A tryptophan, the bulkiest of the amino acids, lay in a loop at the binding site considered here, with glycine-containing loops and charged helical residues around it. The target was nicotinamide-nucleotide amidohydrolase PncC from Cloacibacillus, or possibly one domain of it, and the binder was a 117-residue nanobody. Every structure and every effect on binding described below came from computation rather than experiment.

Target sequence: MTGKLDVLAAGVIKNFRDRGLSLSLAESCTGGMISAALTGIPGASDIFWGSAVTYINSAKENILGVSPSTLEKHGAVSEECAREMAEGSRRIYGADIAMSVTGIAGPGGGSDEKPVGTVWFGFSSEKGTEAFCCRFDGGRDDIRRRTTERVLSCLIEKCAAAEGRGGVLK

Starting nanobody: QVQLVESGGGLVQPGGSLRLSCAASRSLSDFKYMGWYRQAPGKERESVASHWSGHGSFYADSVKGRFTISRDNAKNTVYLQMNSLKPEDTAVYYCTTRLRGSLVLSWGQGTQVTVSS

Predicted structure:
Amino acid sequence: MTGKLDVLAAGVIKNFRDRGLSLSLAESCTGGMISAALTGIPGASDIFWGSAVTYINSAKENILGVSPSTLEKHGAVSEECAREMAEGSRRIYGADIAMSVTGIAGPGGGSDEKPVGTVWFGFSSEKGTEAFCCRFDGGRDDIRRRTTERVLSCLIEKCAAAEGRGGVLK
Amino acid sequence: QVQLVESGGGLVQPGGSLRLSCAASRSLSDFKYMGWYRQAPGKERESVASHWSGHGSFYADSVKGRFTISRDNAKNTVYLQMNSLKPEDTAVYYCTTRLRGSLVLSWGQGTQVTVSS
């Protein structure tokens, strides 16, 4: 439906295929939108192994292995949870790279410390795990869509940066 | 760290067959990924066939049903069987591998395949 998501998803698939890398995901607030964007592109199965949509805290724990203490101490929308979600997805699917998202799409659920639109992203690879946070404006659908776009863009950016270093063509 | 030596390229007529070989300097069990890429003049390099430890083999749409990736673990060798060759398959073919625990592909020097009448 949206041309931007199709372009981004196709770019992810191409970049991962060109580098011989595989991908898995861990979604929460996006409800599977990232996975749907990828699988909507023919050939996604060449590099995309799967995704876990772990919407409630017990699913994050039971499926992805997020620590109960992480959820209790930091909450589901946190750096610590996003890191563990990404690590869990990478382990379970056997992927080279995994990304996770956990956030507050609204209209409720926000706080002063974590307002509506707060989304944490995890990125896990053999080199370790990174995390970052974005604040998105707009309604629930906008936040979910922008989160989806940010994941796809991030995956493209990280692959492109590595290409610039590696000198793949002679 | 990893040396890959391709062989088996050459000139072949349309409809013909070739088998490319890629001898690796390490046990194939050390690799999570083994693949074949090709690059025609003026074009981007593209994945042609790949094999992922534990996940199976995958092929570009343009070669499905015609090309088969395989391996001989005892000889540390990866193969690409290319059947029903077309002029559009003309390219330099590269063997690639990636070690478990690495995000970086190792590449062979390439072997030329030319499909021409």

Residues are numbered sequentially along each chain, not by an antibody scheme. In the starting model, that tryptophan, the target's Trp49, met three residues from the binder's CDR2 loop: Trp52, His55 and Phe58. The target's Gly20 lay against the binder's Tyr33 and Trp52, while its Asp96 formed salt bridges with Lys32 of CDR1 and Arg98 of CDR3. The nanobody's framework also took part, with Tyr37, Glu44 and Ser47 facing the target helix that carries Lys14, Arg17 and Asp18. Each variant was built on the best design so far, called the template, and compared with it.

K32F with F58N probably impaired binding severely. In the template, Lys32 of CDR1 had paired with the target's Asp96 and hydrogen-bonded to the backbone of Gly94, and Phe58 of CDR2 had rested on the target's Ser45, Asp46 and Trp49. Phenylalanine can supply neither of lysine's polar interactions, and asparagine offers far less nonpolar surface than a ring. The variant could not be placed reliably on the target, and the blame could not be divided between the mutations. Both were dropped.

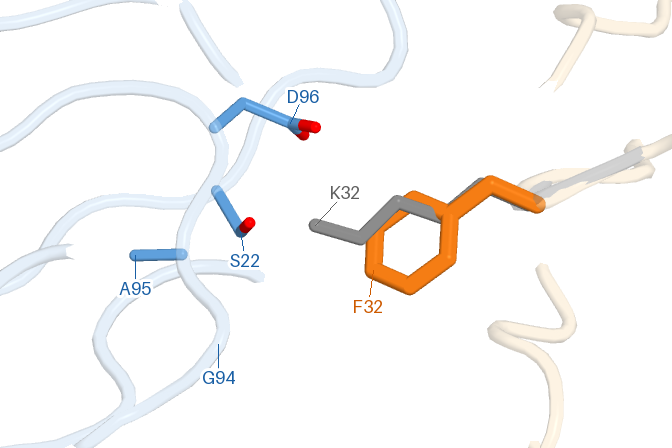
K32F, with the variant laid onto the template's pose, shows the old side chain in gray, the new one in orange and the target's Ser22, Gly94, Ala95 and Asp96 in blue. Throughout, dashed lines are the polar contacts of just the one model drawn; a bond that most other predictions lack is treated as absent in the text.

When W52L was applied, the predicted association weakened greatly. Trp52 of CDR2 had stretched across the target's Gly20, Leu21, Ser22 and Trp49, and with leucine there, no trustworthy pose emerged. Leucine is also hydrophobic, but it is shorter and branched, so the likely lesson was that this patch needed the broad, flat face of an indole ring. The template kept its tryptophan.

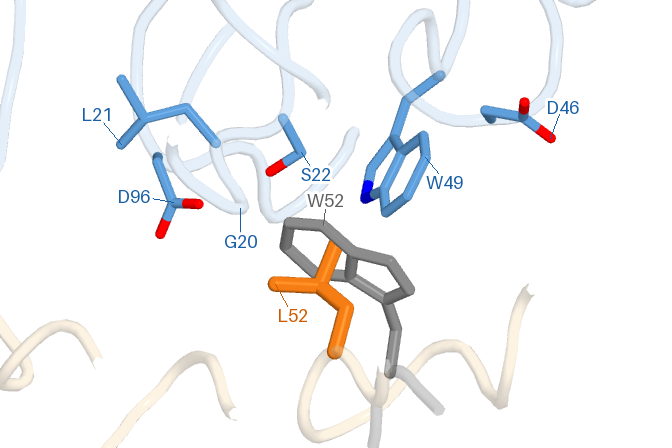
W52L is shown with the target's Gly20, Leu21, Ser22, Asp46, Trp49 and Asp96.

Variant R98P had a far lower predicted affinity than the template. Arg98 of CDR3 had hydrogen-bonded to the target's Gly20 backbone, lain along Leu21 and formed a salt bridge with Asp96. Proline has no charge and no hydrogen-bond donor, and it restricts the backbone. Lost contacts or a distorted loop could each explain why the model found no dependable binding arrangement. Arg98 stayed.

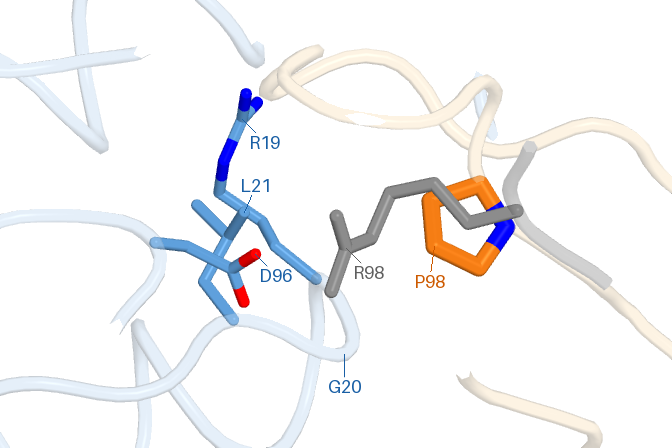
R98P, with the variant laid onto the template's pose, is shown beside the target's Arg19, Gly20, Leu21 and Asp96.

On the next prediction, F58A would make binding stronger. Where the CDR2 phenylalanine had touched the target's Ser45, Asp46 and Trp49, alanine touched only Asp46, but the binder's Trp52 gained a hydrogen bond to the target's Asp96. Removing the ring may have let the loop settle a little differently, a reminder that a side chain can make contacts without being the best occupant of its position. F58A was carried forward into a new template.

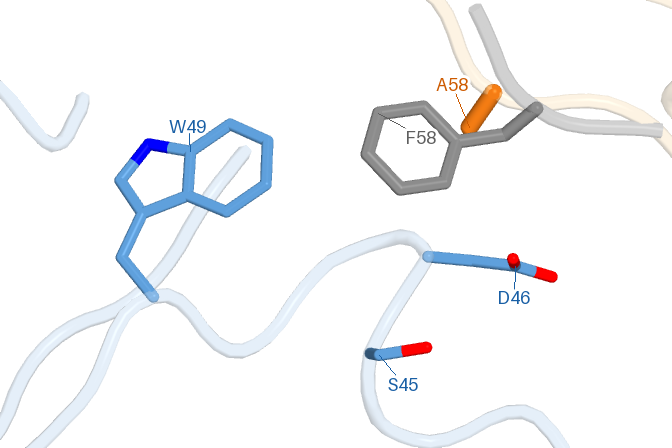
F58A is shown with the target's Ser45, Asp46 and Trp49.

Y33W with G101A brought a probable large impairment. Tyr33 of CDR1 had sat against the target's Gly20, and the backbone of Gly101 in CDR3 had hydrogen-bonded to the target's Glu126. The variant's position on the target was too uncertain to read new contacts from. Tryptophan might have crowded the target's loop, or alanine might have disfavored a backbone shape open to glycine, but the two effects were not separated. Neither mutation was kept.

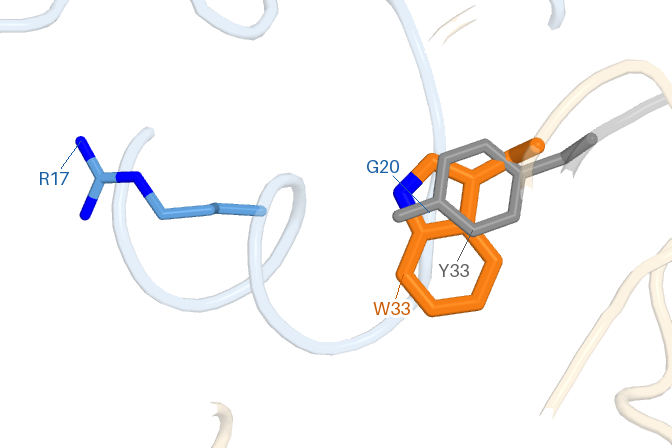
Y33W is shown with the target's Arg17 and Gly20.

With Y59L applied, binding was expected to persist about unchanged. Tyr59 of CDR2 had only grazed the target's Asp46, and leucine did the same. A residue so peripheral presumably had little to lose by giving up its ring and hydroxyl. The template remained as it was.

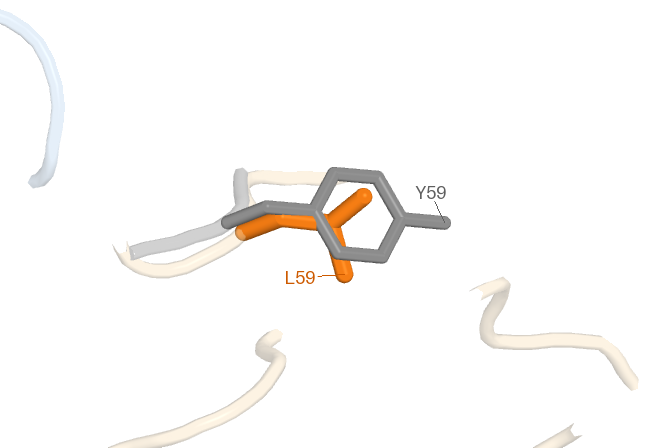
Y59L is shown alone, as no target residue lay close enough to be drawn.

For Y33T, the computed affinity was much lower than the template's. The CDR1 tyrosine's contact had been with the target's Gly20, and the threonine variant gave no credible pose. Because glycine has no side chain, a partner has to reach all the way to the main chain to cover it, and short, branched threonine plausibly could not. The mutation was discarded.

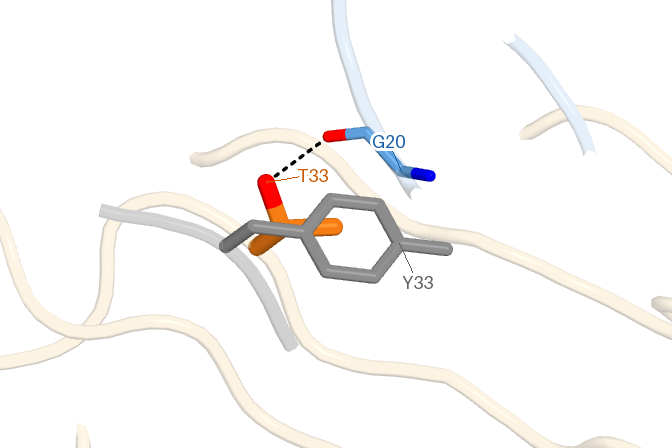
Y33T is shown with the target's Gly20.

Y33R with H55V would, by the prediction, make binding far weaker. Arginine in CDR1 kept the tyrosine's contact with the target's Gly20, and valine in CDR2 packed against the target's Trp49, which His55 had only brushed in this template. The binder's Leu105 gained contact with Gly20 as well, while Trp52 lost its hydrogen bond to the target's Asp96. These modest shifts did not readily account for so large a drop. The pair was set aside.

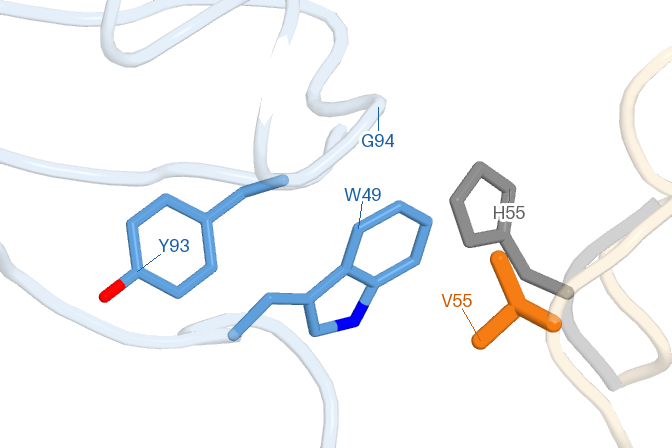
H55V is shown with the target's Trp49, Tyr93 and Gly94.

L103F with L105P probably did heavy damage to binding. In CDR3, Leu103 had nestled among the target's Leu21, Lys127 and Ala162, and Leu105 had lain against the target's Arg19. Such lysines and arginines offer nonpolar stems that suit a leucine. The modelled complex became unreliable, perhaps because phenylalanine was too bulky, or because proline reshaped the end of the loop. Both leucines were retained.

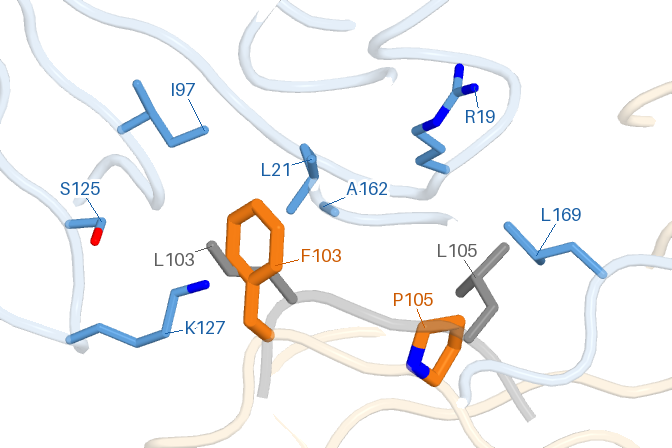
L103F and L105P are shown with target residues including Arg19, Leu21, Lys127 and Ala162.

When Y33R and R100Y were applied together, predicted binding strengthened. Arg33 of CDR1 again covered the target's Gly20, presumably having the reach that threonine lacked. In CDR3, Arg100 had had only a glancing contact with the target's Glu126, and tyrosine made no consistent contact at all. The binder's Lys32 now also packed against the target's Asp96, while Trp52 lost its hydrogen bond to that residue. The contacts offered no clear explanation, and neither mutation could be credited alone.

Since Y33R and the loss of that hydrogen bond had also occurred alongside H55V, the earlier drop now seemed more likely to involve the valine. Y33R and R100Y both entered the template.

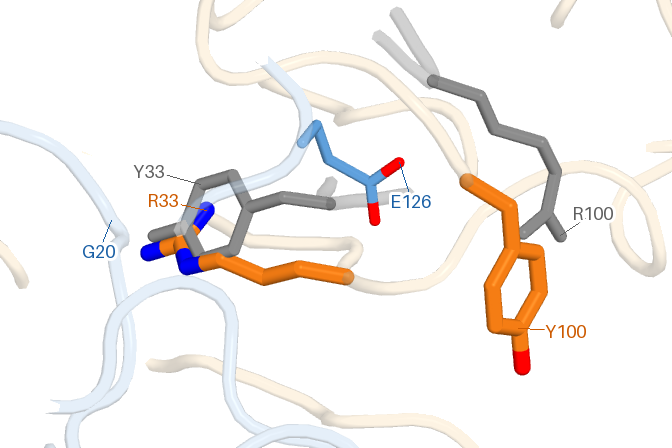
Y33R and R100Y are shown with the target's Gly20 and Glu126.

Variant A58R had a higher predicted affinity than this new template. Alanine in CDR2 had reached only the target's Asp46, whereas arginine lay against both Asp46 and Trp49 and hydrogen-bonded to the backbone of Ser45. The binder's His55 also gained a hydrogen bond to the target's Tyr93 backbone. Arginine's flexible stem and polar tip probably suited this mixed aromatic and polar surface, restoring the Trp49 contact while adding a bond that phenylalanine could not make. No salt bridge to Asp46 appeared, despite the opposite charges. A58R was carried forward.

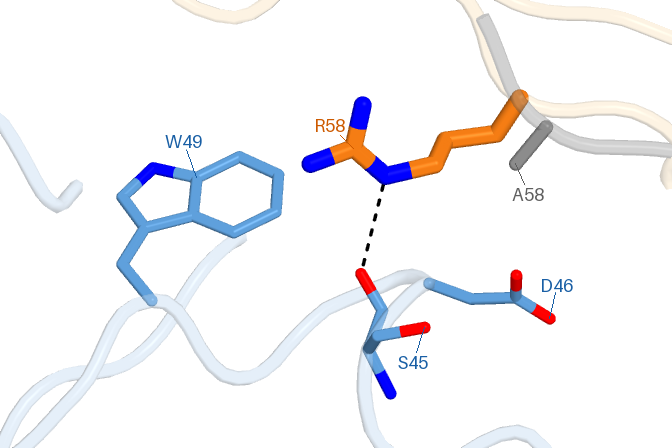
A58R is shown with the target's Ser45, Asp46 and Trp49.

According to the model, L105I would weaken binding. Leu105 of CDR3 by then touched both Arg19 and Gly20 of the target, and isoleucine kept only Arg19. The two side chains are isomers, but isoleucine branches closer to the backbone, which apparently left Gly20 out of reach. Shape seemed to matter even with size and hydrophobicity held constant, and leucine stayed.

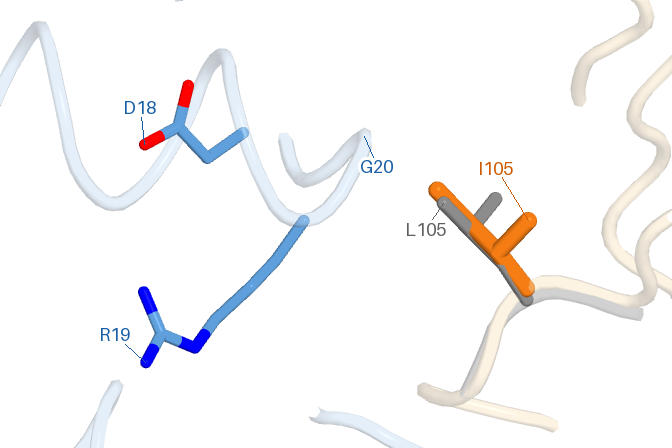
L105I is shown with the target's Asp18, Arg19 and Gly20.

H55M with L103D was a probable impairment. His55 of CDR2 had packed against the target's Trp49 and Gly94 and hydrogen-bonded to the Tyr93 backbone, and methionine preserved only the Trp49 contact. In CDR3, aspartate exchanged leucine's packing on the target's Leu21 and Lys127 for salt bridges to Arg19 and Lys127, plus a hydrogen bond from its own backbone to Arg19. The binder's Arg98 picked up contact with Leu21. Charged groups pay a price for shedding water, so the new pairs may not have repaid what was lost, although either mutation could have caused the decline. The template was unchanged.

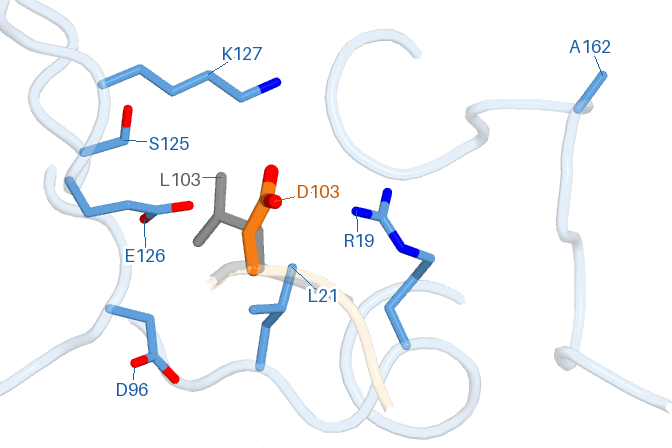
L103D is shown with target residues including Arg19, Leu21, Glu126 and Lys127.

With R58F and V104E applied, binding was predicted to hold about steady. Phenylalanine in CDR2 packed on the target's Ser45 and Asp46 but lacked arginine's hydrogen bond and its contact with Trp49. In CDR3, Val104 had touched the target's Gly167, whereas glutamate formed a salt bridge with Arg19. The neighboring Leu103 gained packing and a backbone hydrogen bond with the target's Glu126. Gains in one loop may have offset losses in the other, but neither mutation was tested alone on this template, and neither was adopted.

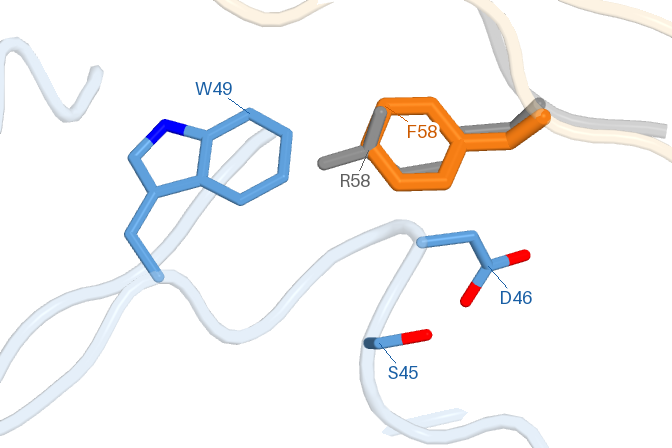
R58F is shown with the target's Ser45, Asp46 and Trp49.

For G101S, the computed affinity was similar to the template's. Gly101 of CDR3 now only skimmed the target's Glu126, and serine made equally faint contact with Glu126 and Lys127, while the binder's Arg98 gained packing on the target's Leu21. There seemed to be room for a small polar side chain here, but little for it to do. Glycine remained.

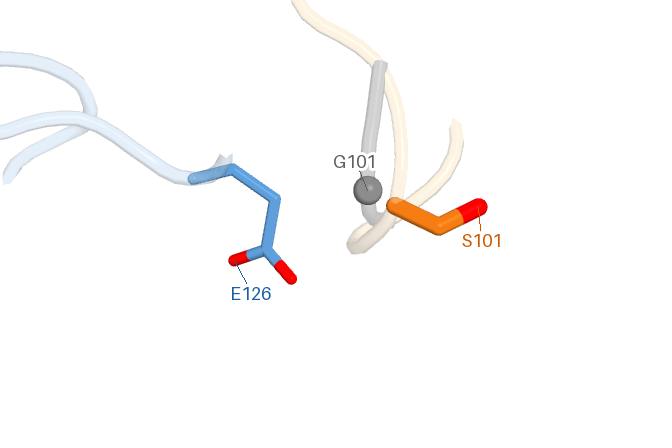
G101S is shown with the target's Glu126.

M34V with G101S would, on this prediction, leave binding about the same. Neither methionine nor valine at position 34 of CDR1 made lasting contact with the target, and Ser101 again just brushed the target's Glu126 and Lys127. The binder's Lys32 gained a hydrogen bond to the target's Ala95 backbone, and Leu103 lost its packing on Lys127. These rearrangements appeared either minor or mutually cancelling, and the pair was not kept.

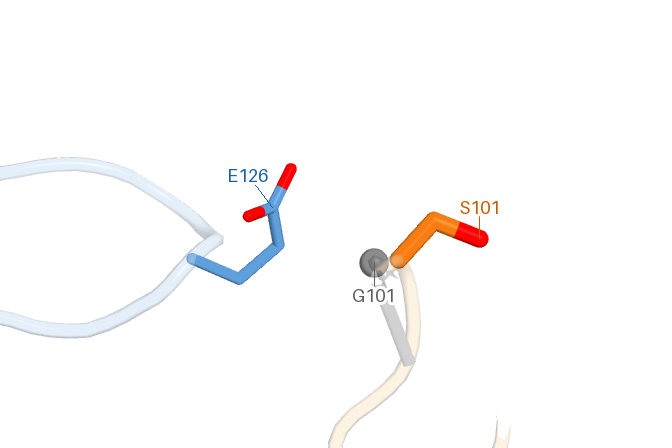
G101S, from the variant that also carried M34V, is shown with the target's Glu126.

M34V alone probably made little difference to binding. Once again, neither side chain engaged the target consistently. This position usually points into a nanobody's core, which would explain why swapping one hydrophobic residue for another had so little effect at the interface. Met34 stayed in the template.

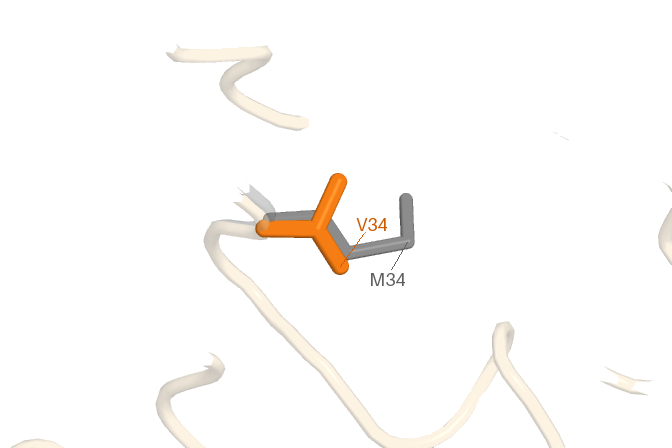
M34V is shown alone, with no target residue near enough to be drawn.

The best design overall was therefore the template produced by A58R, which differed from the start by Y33R, F58R (reached by way of alanine) and R100Y. Its predicted binding was far better than the starting nanobody's, and its interface was modelled with confidence.

Final nanobody: QVQLVESGGGLVQPGGSLRLSCAASRSLSDFKRMGWYRQAPGKERESVASHWSGHGSRYADSVKGRFTISRDNAKNTVYLQMNSLKPEDTAVYYCTTRLYGSLVLSWGQGTQVTVSS

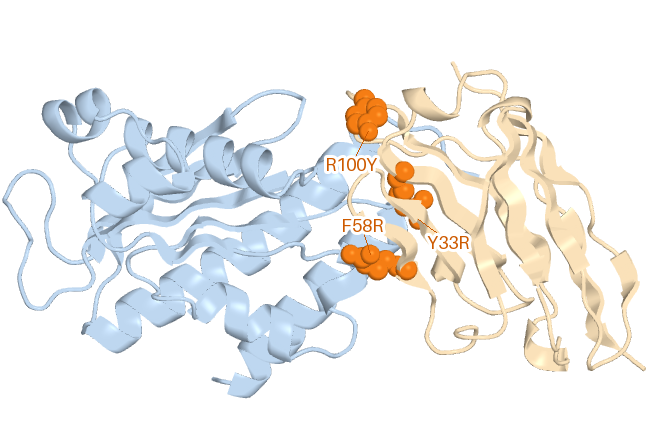
The whole final complex is shown with the target in pale blue, the binder in pale orange and the side chains that differ from the start as orange spheres.

Taken together, the predictions favored a binder that covered the target's Gly20 loop and Trp49 while pairing with Asp96. They favored a broad aromatic ring at binder position 52, a long side chain such as tyrosine or arginine at 33, and arginine at 98. Lys32 supplied further positive charge at Asp96, although it was never mutated alone. Beside Trp49, the preferred design combined packing with hydrogen bonds to the target's backbone, through Arg58 and His55, with the evidence for histidine coming only from paired mutations. Along the target's Arg19, Gly20 and Leu21, it kept leucines at 103 and 105. The framework's Tyr37, Glu44, Ser47 and Trp107 also met the target, but were never varied.

The predictions argued against shrinking position 33 or 52, putting proline at 98, and using isoleucine at 105. They also disfavored, less specifically, the pairs that replaced Lys32, His55 or Leu103, even when new salt bridges formed. Conservative changes at 34 and 59, and serine at 101, were tolerated without gain. What the models favored was side chains with the reach and shape to lie against this target's loops, with polar groups placed to meet its backbone and Asp96.